# Side-chain replacements in a nanobody against a DUF4258 protein

The target was a DUF4258 domain-containing protein from a Chloroflexota bacterium.

Target sequence: MPLNSSQLDTISRQVYQKFPDLKGTPPVVQSQSAPGAKSPGGSDQYLVVFKGKTPQNIVRVVRVTADGKGRVIKISASR

Starting nanobody (VHH) sequence: EVQLQASGGGLVQPGGSLRLSCAASGINIDAYYMSWYRQAPGKQREVVATINKGGSPFYQDSVEGRFTISRDMAKNTVYLQMNSLKPEDTAVYFCNANPASSYWGQYWGQGTQVTVSS

Computed backbone of the complex, before any changes:
């Protein structure tokens, strides 16, 4: 099942709390499994990407790996 | 053909207000994350405010409390009410439609200039 709006809102708020410089940045969901993810039970995993700019004018990319229920498995940031 | 028609920019003194409009055609705005971005000279485009598919708004910290994003579903139009404008708000403002479920299919409007100066 694709992530619904409520699940994306929940993920987005977690990202904004951890990276306030990204507040307002819309998520972009990719339909492929996260790198390195293996799912013996066939669970879907989604990569949700937030790309924005810090106050220091540095581009920040945050990648969230989430399951099909919108639970965050992993958050990684480029800086 | 998808078109996002942004309007409402202008020259305003510090402390003033402007209301930007983004009239959409070719899409229904409730199917997209609708956003306002801005780009000042020599800087990269940055998100200012986003309204998600369910109508919940999100704001960049620097504008929260001063700017309000909203939409009128009957007019298929997104608005940005900008209050207490500051010189640092000077930029070209762009409307964006993002399906959030694929990076393909994003749409951008033409910019509207906002200038905040004495």
């Amino acid at each position: 099942m694709p992530l619904n709006s409520s699940q994306l809102d929940t993920i987005s708020r977690q990202v904004y709390q951890k990276f306030p410089d990204l507040k307002g940045t819309p998520p972009v969901v990719q339909s492929q499994s996260a790198p390195g993810a293996k799912s013996p039970g066939g669970s879907d995993q989604y990569l949700v990407v937030f790309k924005g700019k810090t106050p220091q004018n540095i581009v920040r990319v945050v990648r969230v790996t989430a399951d099909g229920k919108g639970r965050v498995i992993k958050i990684s940031a480029s800086r | 053909e998808v078109q996002l028609q942004a309007s409402g920019g202008g020259l305003v003194q510090p402390g003033g207000s402007l209301r930007l409009s983004c009239a959409a055609s070719g899409i229904n705005i409730d199917a997209y994350y609708m956003s306002w971005y801005r780009q000042a000279p020599g800087k990269q485009r940055e998100v200012v405010a986003t309204i998600n598919k369910g109508g919940s708004p999100f704001y960049q910290d620097s504008v929260e409390g001063r700017f309000t994003i909203s939409r009128d579903m009957a007019k298929n139009t997104v608005y940005l009410q900008m209050n207490s404008l500051k010189p640092e708000d000077t930029a070209v403002y762009f409307c964006n439609a993002n399906p959030a479920s694929s990076y393909w299919g994003q749409y951008w409007g033409q910019g509207t200039q906002v200038t905040v100066s004495s």

The target site comprised a helical face bearing S5, L8, D9, R13 and Y16, a loop from K23 to P27, and strand residues including V28, V29 and V49. Numbering is sequential along each chain and follows no antibody scheme. CDR1, CDR2 and CDR3 are the nanobody's variable loops.

All complexes were predicted, and effects on binding were computed from their interfaces, not measured. Each mutant was made from the parent sequence, meaning the best design up to that point. The starting nanobody could not be placed on the target with confidence.

## 1. Y59->H + S101->R

The replacements Y59->H + S101->R, in CDR2 and CDR3 respectively, reduced predicted binding. Neither the parent sequence nor the mutant had a reliable pose, so contacts could not explain the loss. The starting sequence stayed.

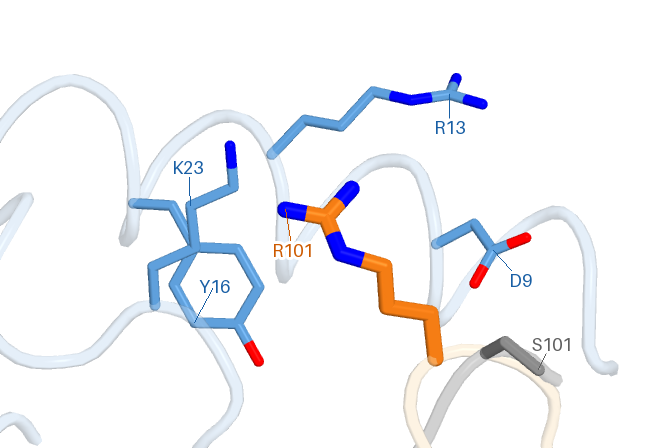
Binder S101->R near target D9, R13, Y16 and K23, with the old binder laid onto the new pose, the old side chain gray, the new one orange and target residues blue. Each close-up shows one of several predicted models, with close polar atoms joined by dashes; the text follows the consensus of the predictions, so the two can differ.

## 2. S56->H + Y59->T + A100->M

Predicted binding was weaker with S56->H + Y59->T + A100->M, which enlarged two side chains and removed an aromatic ring from a third. The binder's placement remained too uncertain to suggest a cause, and the mutant was dropped.

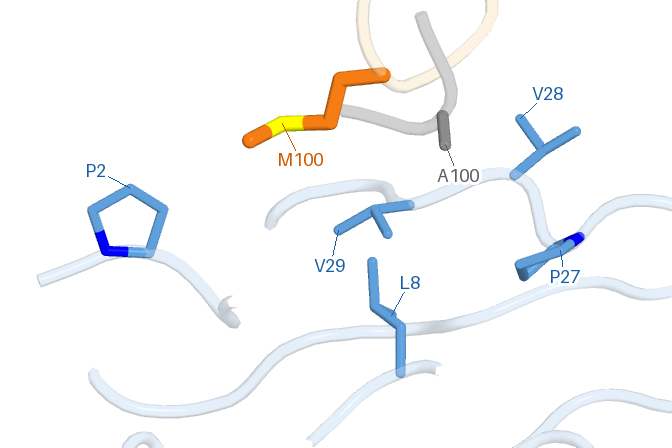
Binder A100->M beside target P2, L8, P27, V28 and V29.

## 3. F58->Y

F58->Y, which added a hydroxyl to a CDR2 ring, left predicted binding essentially unchanged. The model did now show interpretable contacts: binder Y58 hydrogen-bonded to target D9 and lay against target Y16. Tyrosine suited this pairing of a carboxylate and an aromatic ring, but brought no clear gain alone and was not kept.

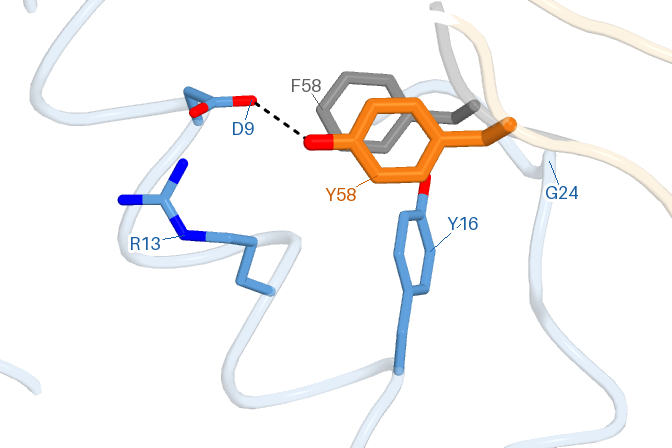
Binder F58->Y with target D9, R13, Y16 and G24.

## 4. N98->Q

N98->Q in CDR3 was predicted to weaken binding. It lengthened the amide side chain by one methylene, but without a trustworthy pose before or after, the reason for the loss was unclear. The parent sequence was retained.

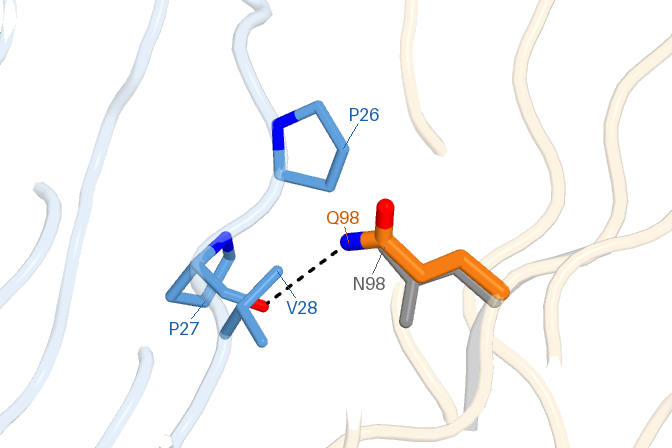
Binder N98->Q near target P26, P27 and V28.

## 5. F58->Y + Y59->N + N98->V

The predicted effect of F58->Y + Y59->N + N98->V was negative. Unlike mutant 3, this one had no dependable placement, so binder Y58 did not guarantee a defined pose when other residues changed with it. The starting sequence remained in place.

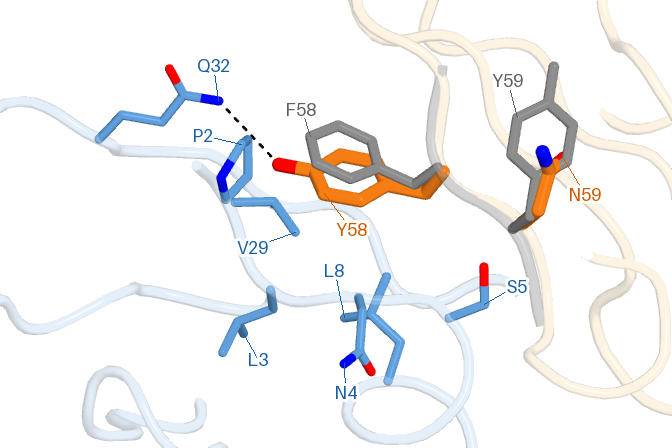
Binder F58->Y + Y59->N near target residues including S5, L8 and V29, with the old binder laid onto the new pose.

## 6. Y33->W + F58->Y + Y103->F

Y33->W + F58->Y + Y103->F greatly improved predicted binding, and this mutant became the parent sequence. In the now defined pose, binder W33 in CDR1 rested on target P26 and P27. Binder Y58 hydrogen-bonded to target D9 and R13 and packed against R13 and Y16, while binder F103 made no consistent contact.

Proline rings pack well against the broad face of tryptophan, so W33 plausibly held the target loop while Y58 held the helix. F58->Y alone had not sufficed, but the contributions of the other two replacements were not separated.

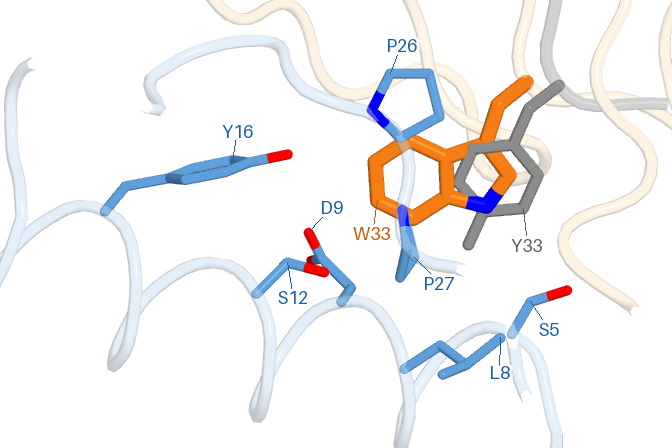
Binder Y33->W among target residues including L8, Y16, P26 and P27.

## 7. K53->H + N98->V + A100->V

K53->H + N98->V + A100->V was predicted to diminish binding and was not carried forward. Binder H53 hydrogen-bonded to target S5, which the lysine had only grazed, and binder V98 reached target V28 as well as P26. However, binder A100 had touched target P27 and paired its backbone with that of V29, whereas V100 lay against target S5 and L8.

Binder S102 also lost its backbone bond to target V29, and binder Y58 lost its hold on target R13. The new contacts probably failed to compensate for releasing CDR3 from the target strand.

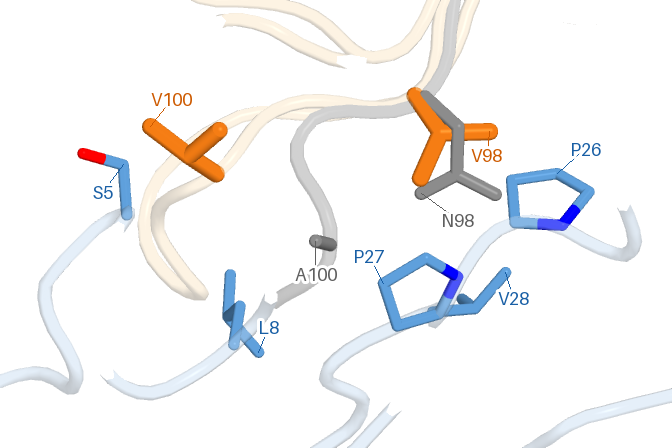
Binder A100->V + N98->V with target S5, L8, P26, P27 and V28, the old binder laid onto the new pose.

## 8. G54->A

Predicted binding was stronger with G54->A in CDR2, which joined the parent sequence. The glycine had made no lasting contact, whereas the alanine packed against target S5 and D9. Binder W33 also reached target L8, and binder S56 gained a hydrogen bond to target D9.

Hydrogen bonds from binder Y58 to target R13 and from binder S102 to target V29 were lost. The added methyl may have outweighed these losses by filling a small space against the helix or by stiffening CDR2.

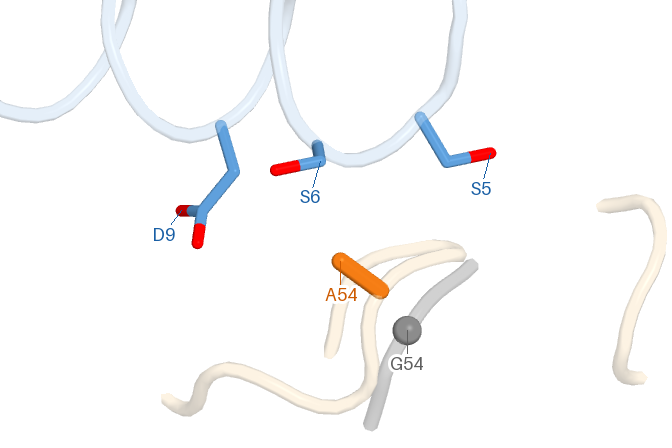
Binder G54->A beside target S5, S6 and D9.

## 9. N52->S + A100->T

N52->S + A100->T was predicted to boost binding, and both replacements were carried forward. Binder S52 kept the hydrogen bond to target D9, although binder positions 52 and 54 no longer packed against that residue. Binder T100 preserved the contact with target P27 and the backbone bond to V29, and added packing on L8.

Elsewhere, binder S56 hydrogen-bonded to target R13, and binder F103 settled onto target V28 and V49. Threonine resembles valine in shape, yet the strand pairing lost in mutant 7 survived here. Because the accompanying replacements differed, threonine alone could not be credited.

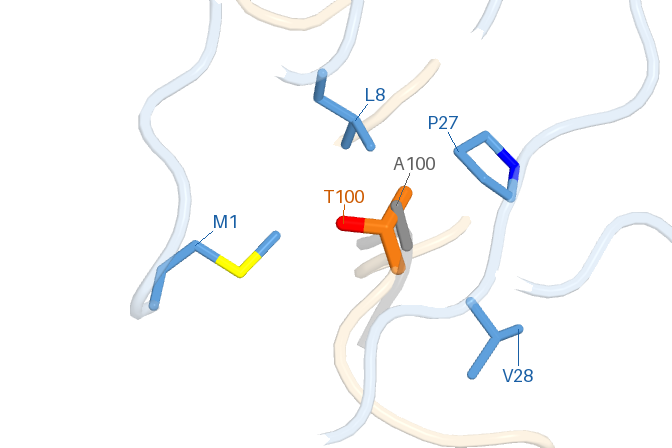
Binder A100->T with target M1, L8, P27 and V28.

## 10. W33->H + Y59->E + S102->M

W33->H + Y59->E + S102->M sharply reduced predicted binding and was discarded. The mutant had no reliable pose. In the parent sequence, W33 had packed against target L8, P26 and P27, whereas binder Y59 and S102 had only brushed target K23 and V28. Shrinking the tryptophan to a more polar ring was therefore a likely cause, though not an isolated one.

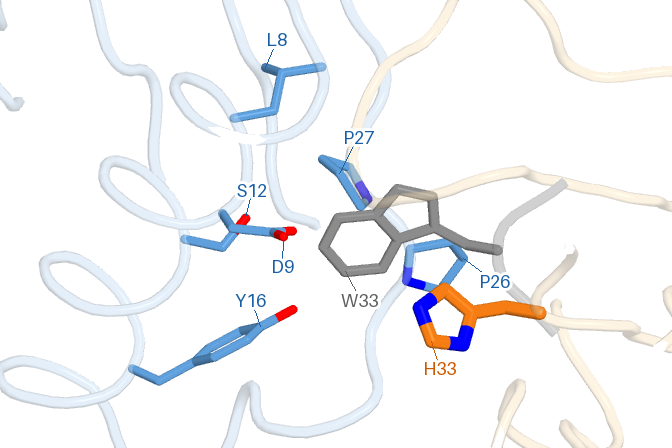
Binder W33->H among target residues including L8, Y16, P26 and P27.

## 11. W33->V + Y58->N + T100->D

Predicted binding was far weaker with W33->V + Y58->N + T100->D, so the parent sequence stood. The old residues had engaged the target's loop, helix and strand, and the mutant could no longer be placed confidently. Removing two aromatic surfaces and putting a charge near target L8 and P27 could each have contributed.

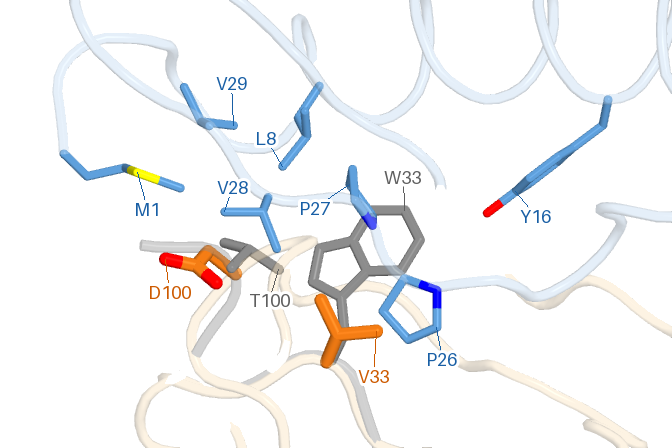
Binder W33->V + T100->D near target residues including L8, Y16, P26 and P27, with the mutant laid onto the earlier design's pose.

## 12. N98->F + F103->Y

With N98->F + F103->Y, predicted binding was about the same, and neither replacement was kept. Binder F98 retained the contact with target P26 and added V28. Binder Y103 still touched target V28 but exchanged V49 for K51. The extra aromatic surface at position 98 brought no net benefit, although opposing effects could have cancelled.

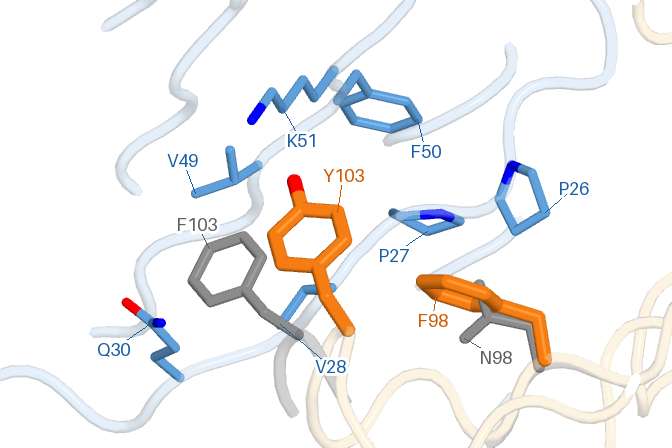
Binder F103->Y + N98->F with target residues including P26, V28, V49 and K51.

## 13. K53->I + N98->Q

The predicted effect of K53->I + N98->Q was roughly neutral. Binder I53 made fuller contact with target S5 than the lysine had, and binder Q98 stayed on target P26. Contacts between binder W33 and target L8, and between binder T100 and target P27, disappeared. These small changes may have balanced out, and the parent sequence was retained.

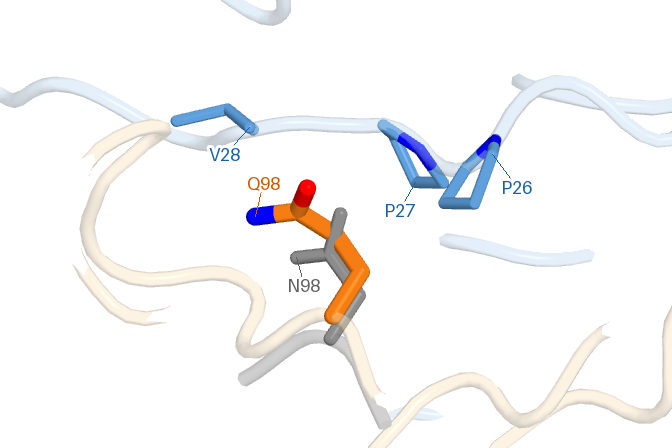
Binder N98->Q in the double mutant, beside target P26, P27 and V28.

## 14. N98->Q

N98->Q alone left predicted binding effectively unchanged and was not adopted. Either amide rested on target P26, although binder T100 lost its contact with target P27. The same replacement had been unfavorable in mutant 4, a reminder that an outcome depends on the surrounding sequence.

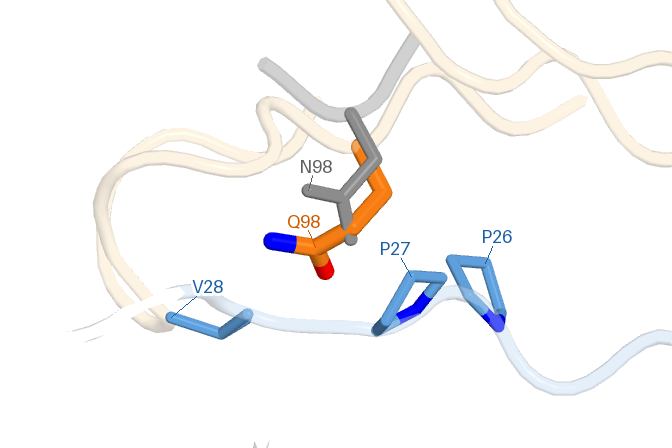
Binder N98->Q with target P26, P27 and V28.

## 15. S35->F

S35->F in CDR1 was predicted to weaken binding greatly and was rejected. The serine had lightly touched target G24 and P26. The phenylalanine packed against P26, but binder W33 lost that same proline, and binder D61 lost its packing on target K23. The bulky ring apparently competed with W33 for the loop, gaining its contact at the expense of existing ones.

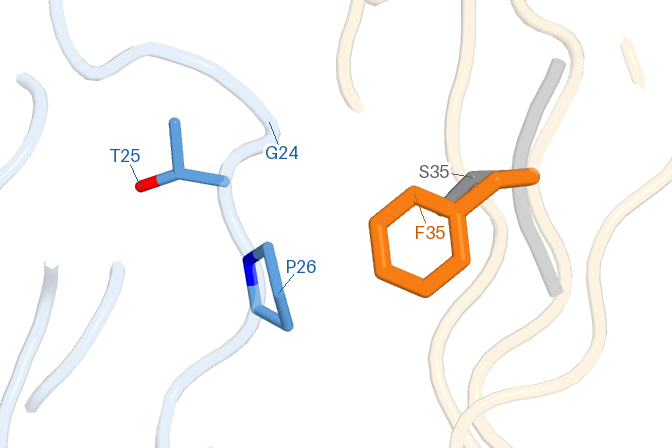
Binder S35->F beside target G24, T25 and P26.

## 16. Y59->T + S102->I + F103->Y

Y59->T + S102->I + F103->Y made little difference to predicted binding. Binder position 59 remained at the fringe of target K23. Binder I102, replacing a serine that had skimmed target V28, formed a backbone bond with target V29 and packed against Q30. Binder Y103, however, lost the phenylalanine's contacts with target V28 and V49. CDR3 seemed to have traded one grip for another, and the parent sequence stayed.

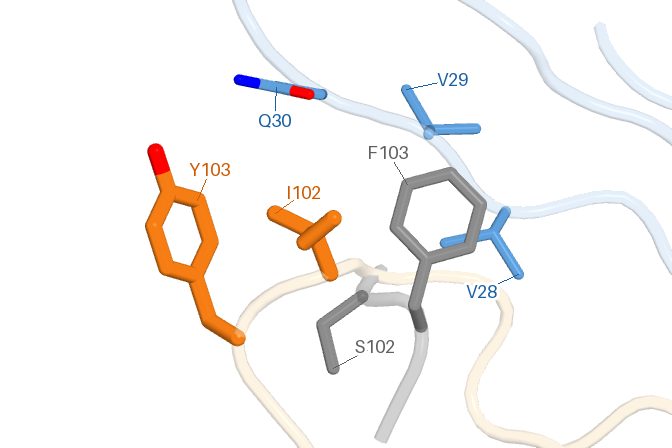
Binder F103->Y + S102->I near target V28, V29 and Q30, with the old binder laid onto the new pose.

## 17. A31->N

Predicted binding was essentially unchanged by A31->N in CDR1. Neither side chain made persistent contact with the target, which probably explained the tolerance. The replacement was not kept.

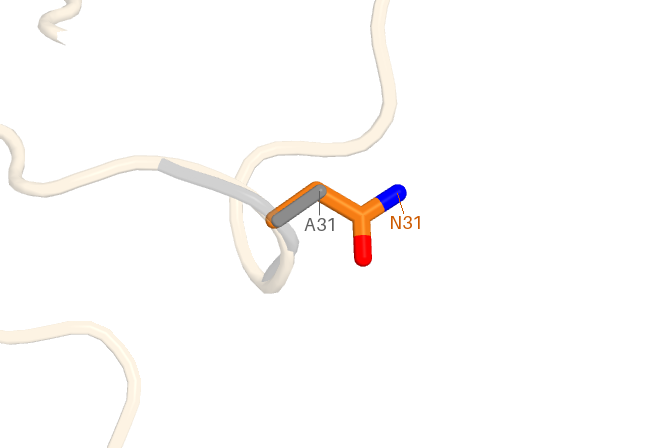
Binder A31->N, with no target residue close enough to be drawn.

## 18. S35->D + S101->I

The predicted effect of S35->D + S101->I was strongly negative, and the mutant was set aside. No dependable pose remained, although both serines had made only glancing contacts: binder S35 with target G24 and P26, and binder S101 with target V28 and V29. Burying a carboxylate against the loop may have been costly, consistent with the tight space suggested by mutant 15, but the isoleucine could also have contributed.

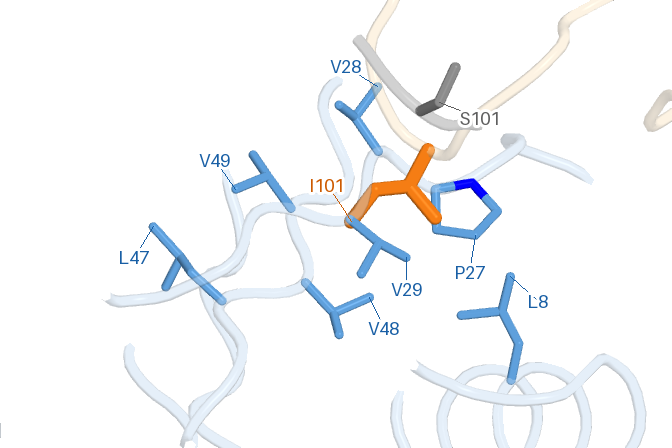
Binder S101->I near target residues including P27, V28, V29 and V49, with the mutant laid onto the earlier design's pose.

## What this target wants from a binder

The best design was mutant 9, which carried Y33->W + N52->S + G54->A + F58->Y + A100->T + Y103->F relative to the start. Its predicted binding was far stronger than that of the starting nanobody, and its interface was modelled with confidence.

Final sequence: EVQLQASGGGLVQPGGSLRLSCAASGINIDAYWMSWYRQAPGKQREVVATISKAGSPYYQDSVEGRFTISRDMAKNTVYLQMNSLKPEDTAVYFCNANPTSSFWGQYWGQGTQVTVSS

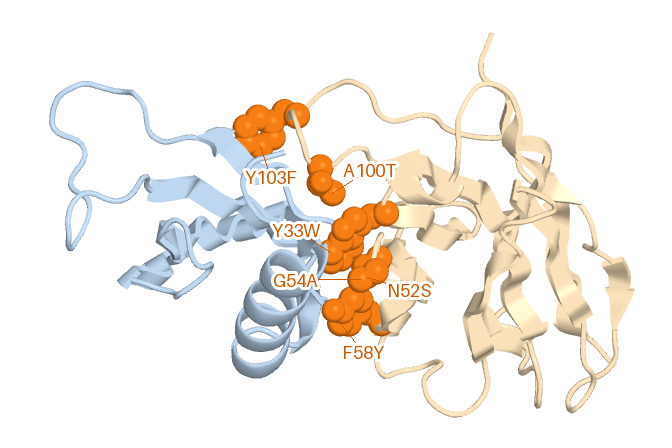
The whole final complex, with the target pale blue, the binder pale orange and the side chains that differ from the start as orange spheres.

At the target helix, the predictions favored hydroxyl groups and a small nonpolar side chain in CDR2. Binder S52, S56 and Y58 all hydrogen-bonded to target D9, with S56 also bonding to target R13 and the Y58 ring lying against target R13 and Y16. Binder A54, against target S5, was the only replacement shown to improve predicted binding by itself.

At the target loop, they favored a broad aromatic ring at binder position 33, where tryptophan covered target P26, P27 and nearby L8, together with a small, uncharged residue at position 35. The framework also took part. Binder V47 and T50 met target G24, binder D61 formed a salt bridge with target K23, and beyond the loop binder Q44 reached target K53 and N57.

At the target strands, they favored a CDR3 that paired its backbone with target V29. Binder T100 did so while packing against target L8 and P27, and binder F103 covered the hydrophobic target residues V28 and V49. Once this interface had formed, binder positions 31, 53, 59, 98, 102 and 103 tolerated some replacements without a net gain.

The predictions disfavored bulk at binder position 35 and, on the less direct evidence of combined replacements, negative charge at 35 or 100, smaller side chains at 33 or 58, and loss of the backbone pairing. New contacts were not enough in themselves and had to be weighed against those they displaced.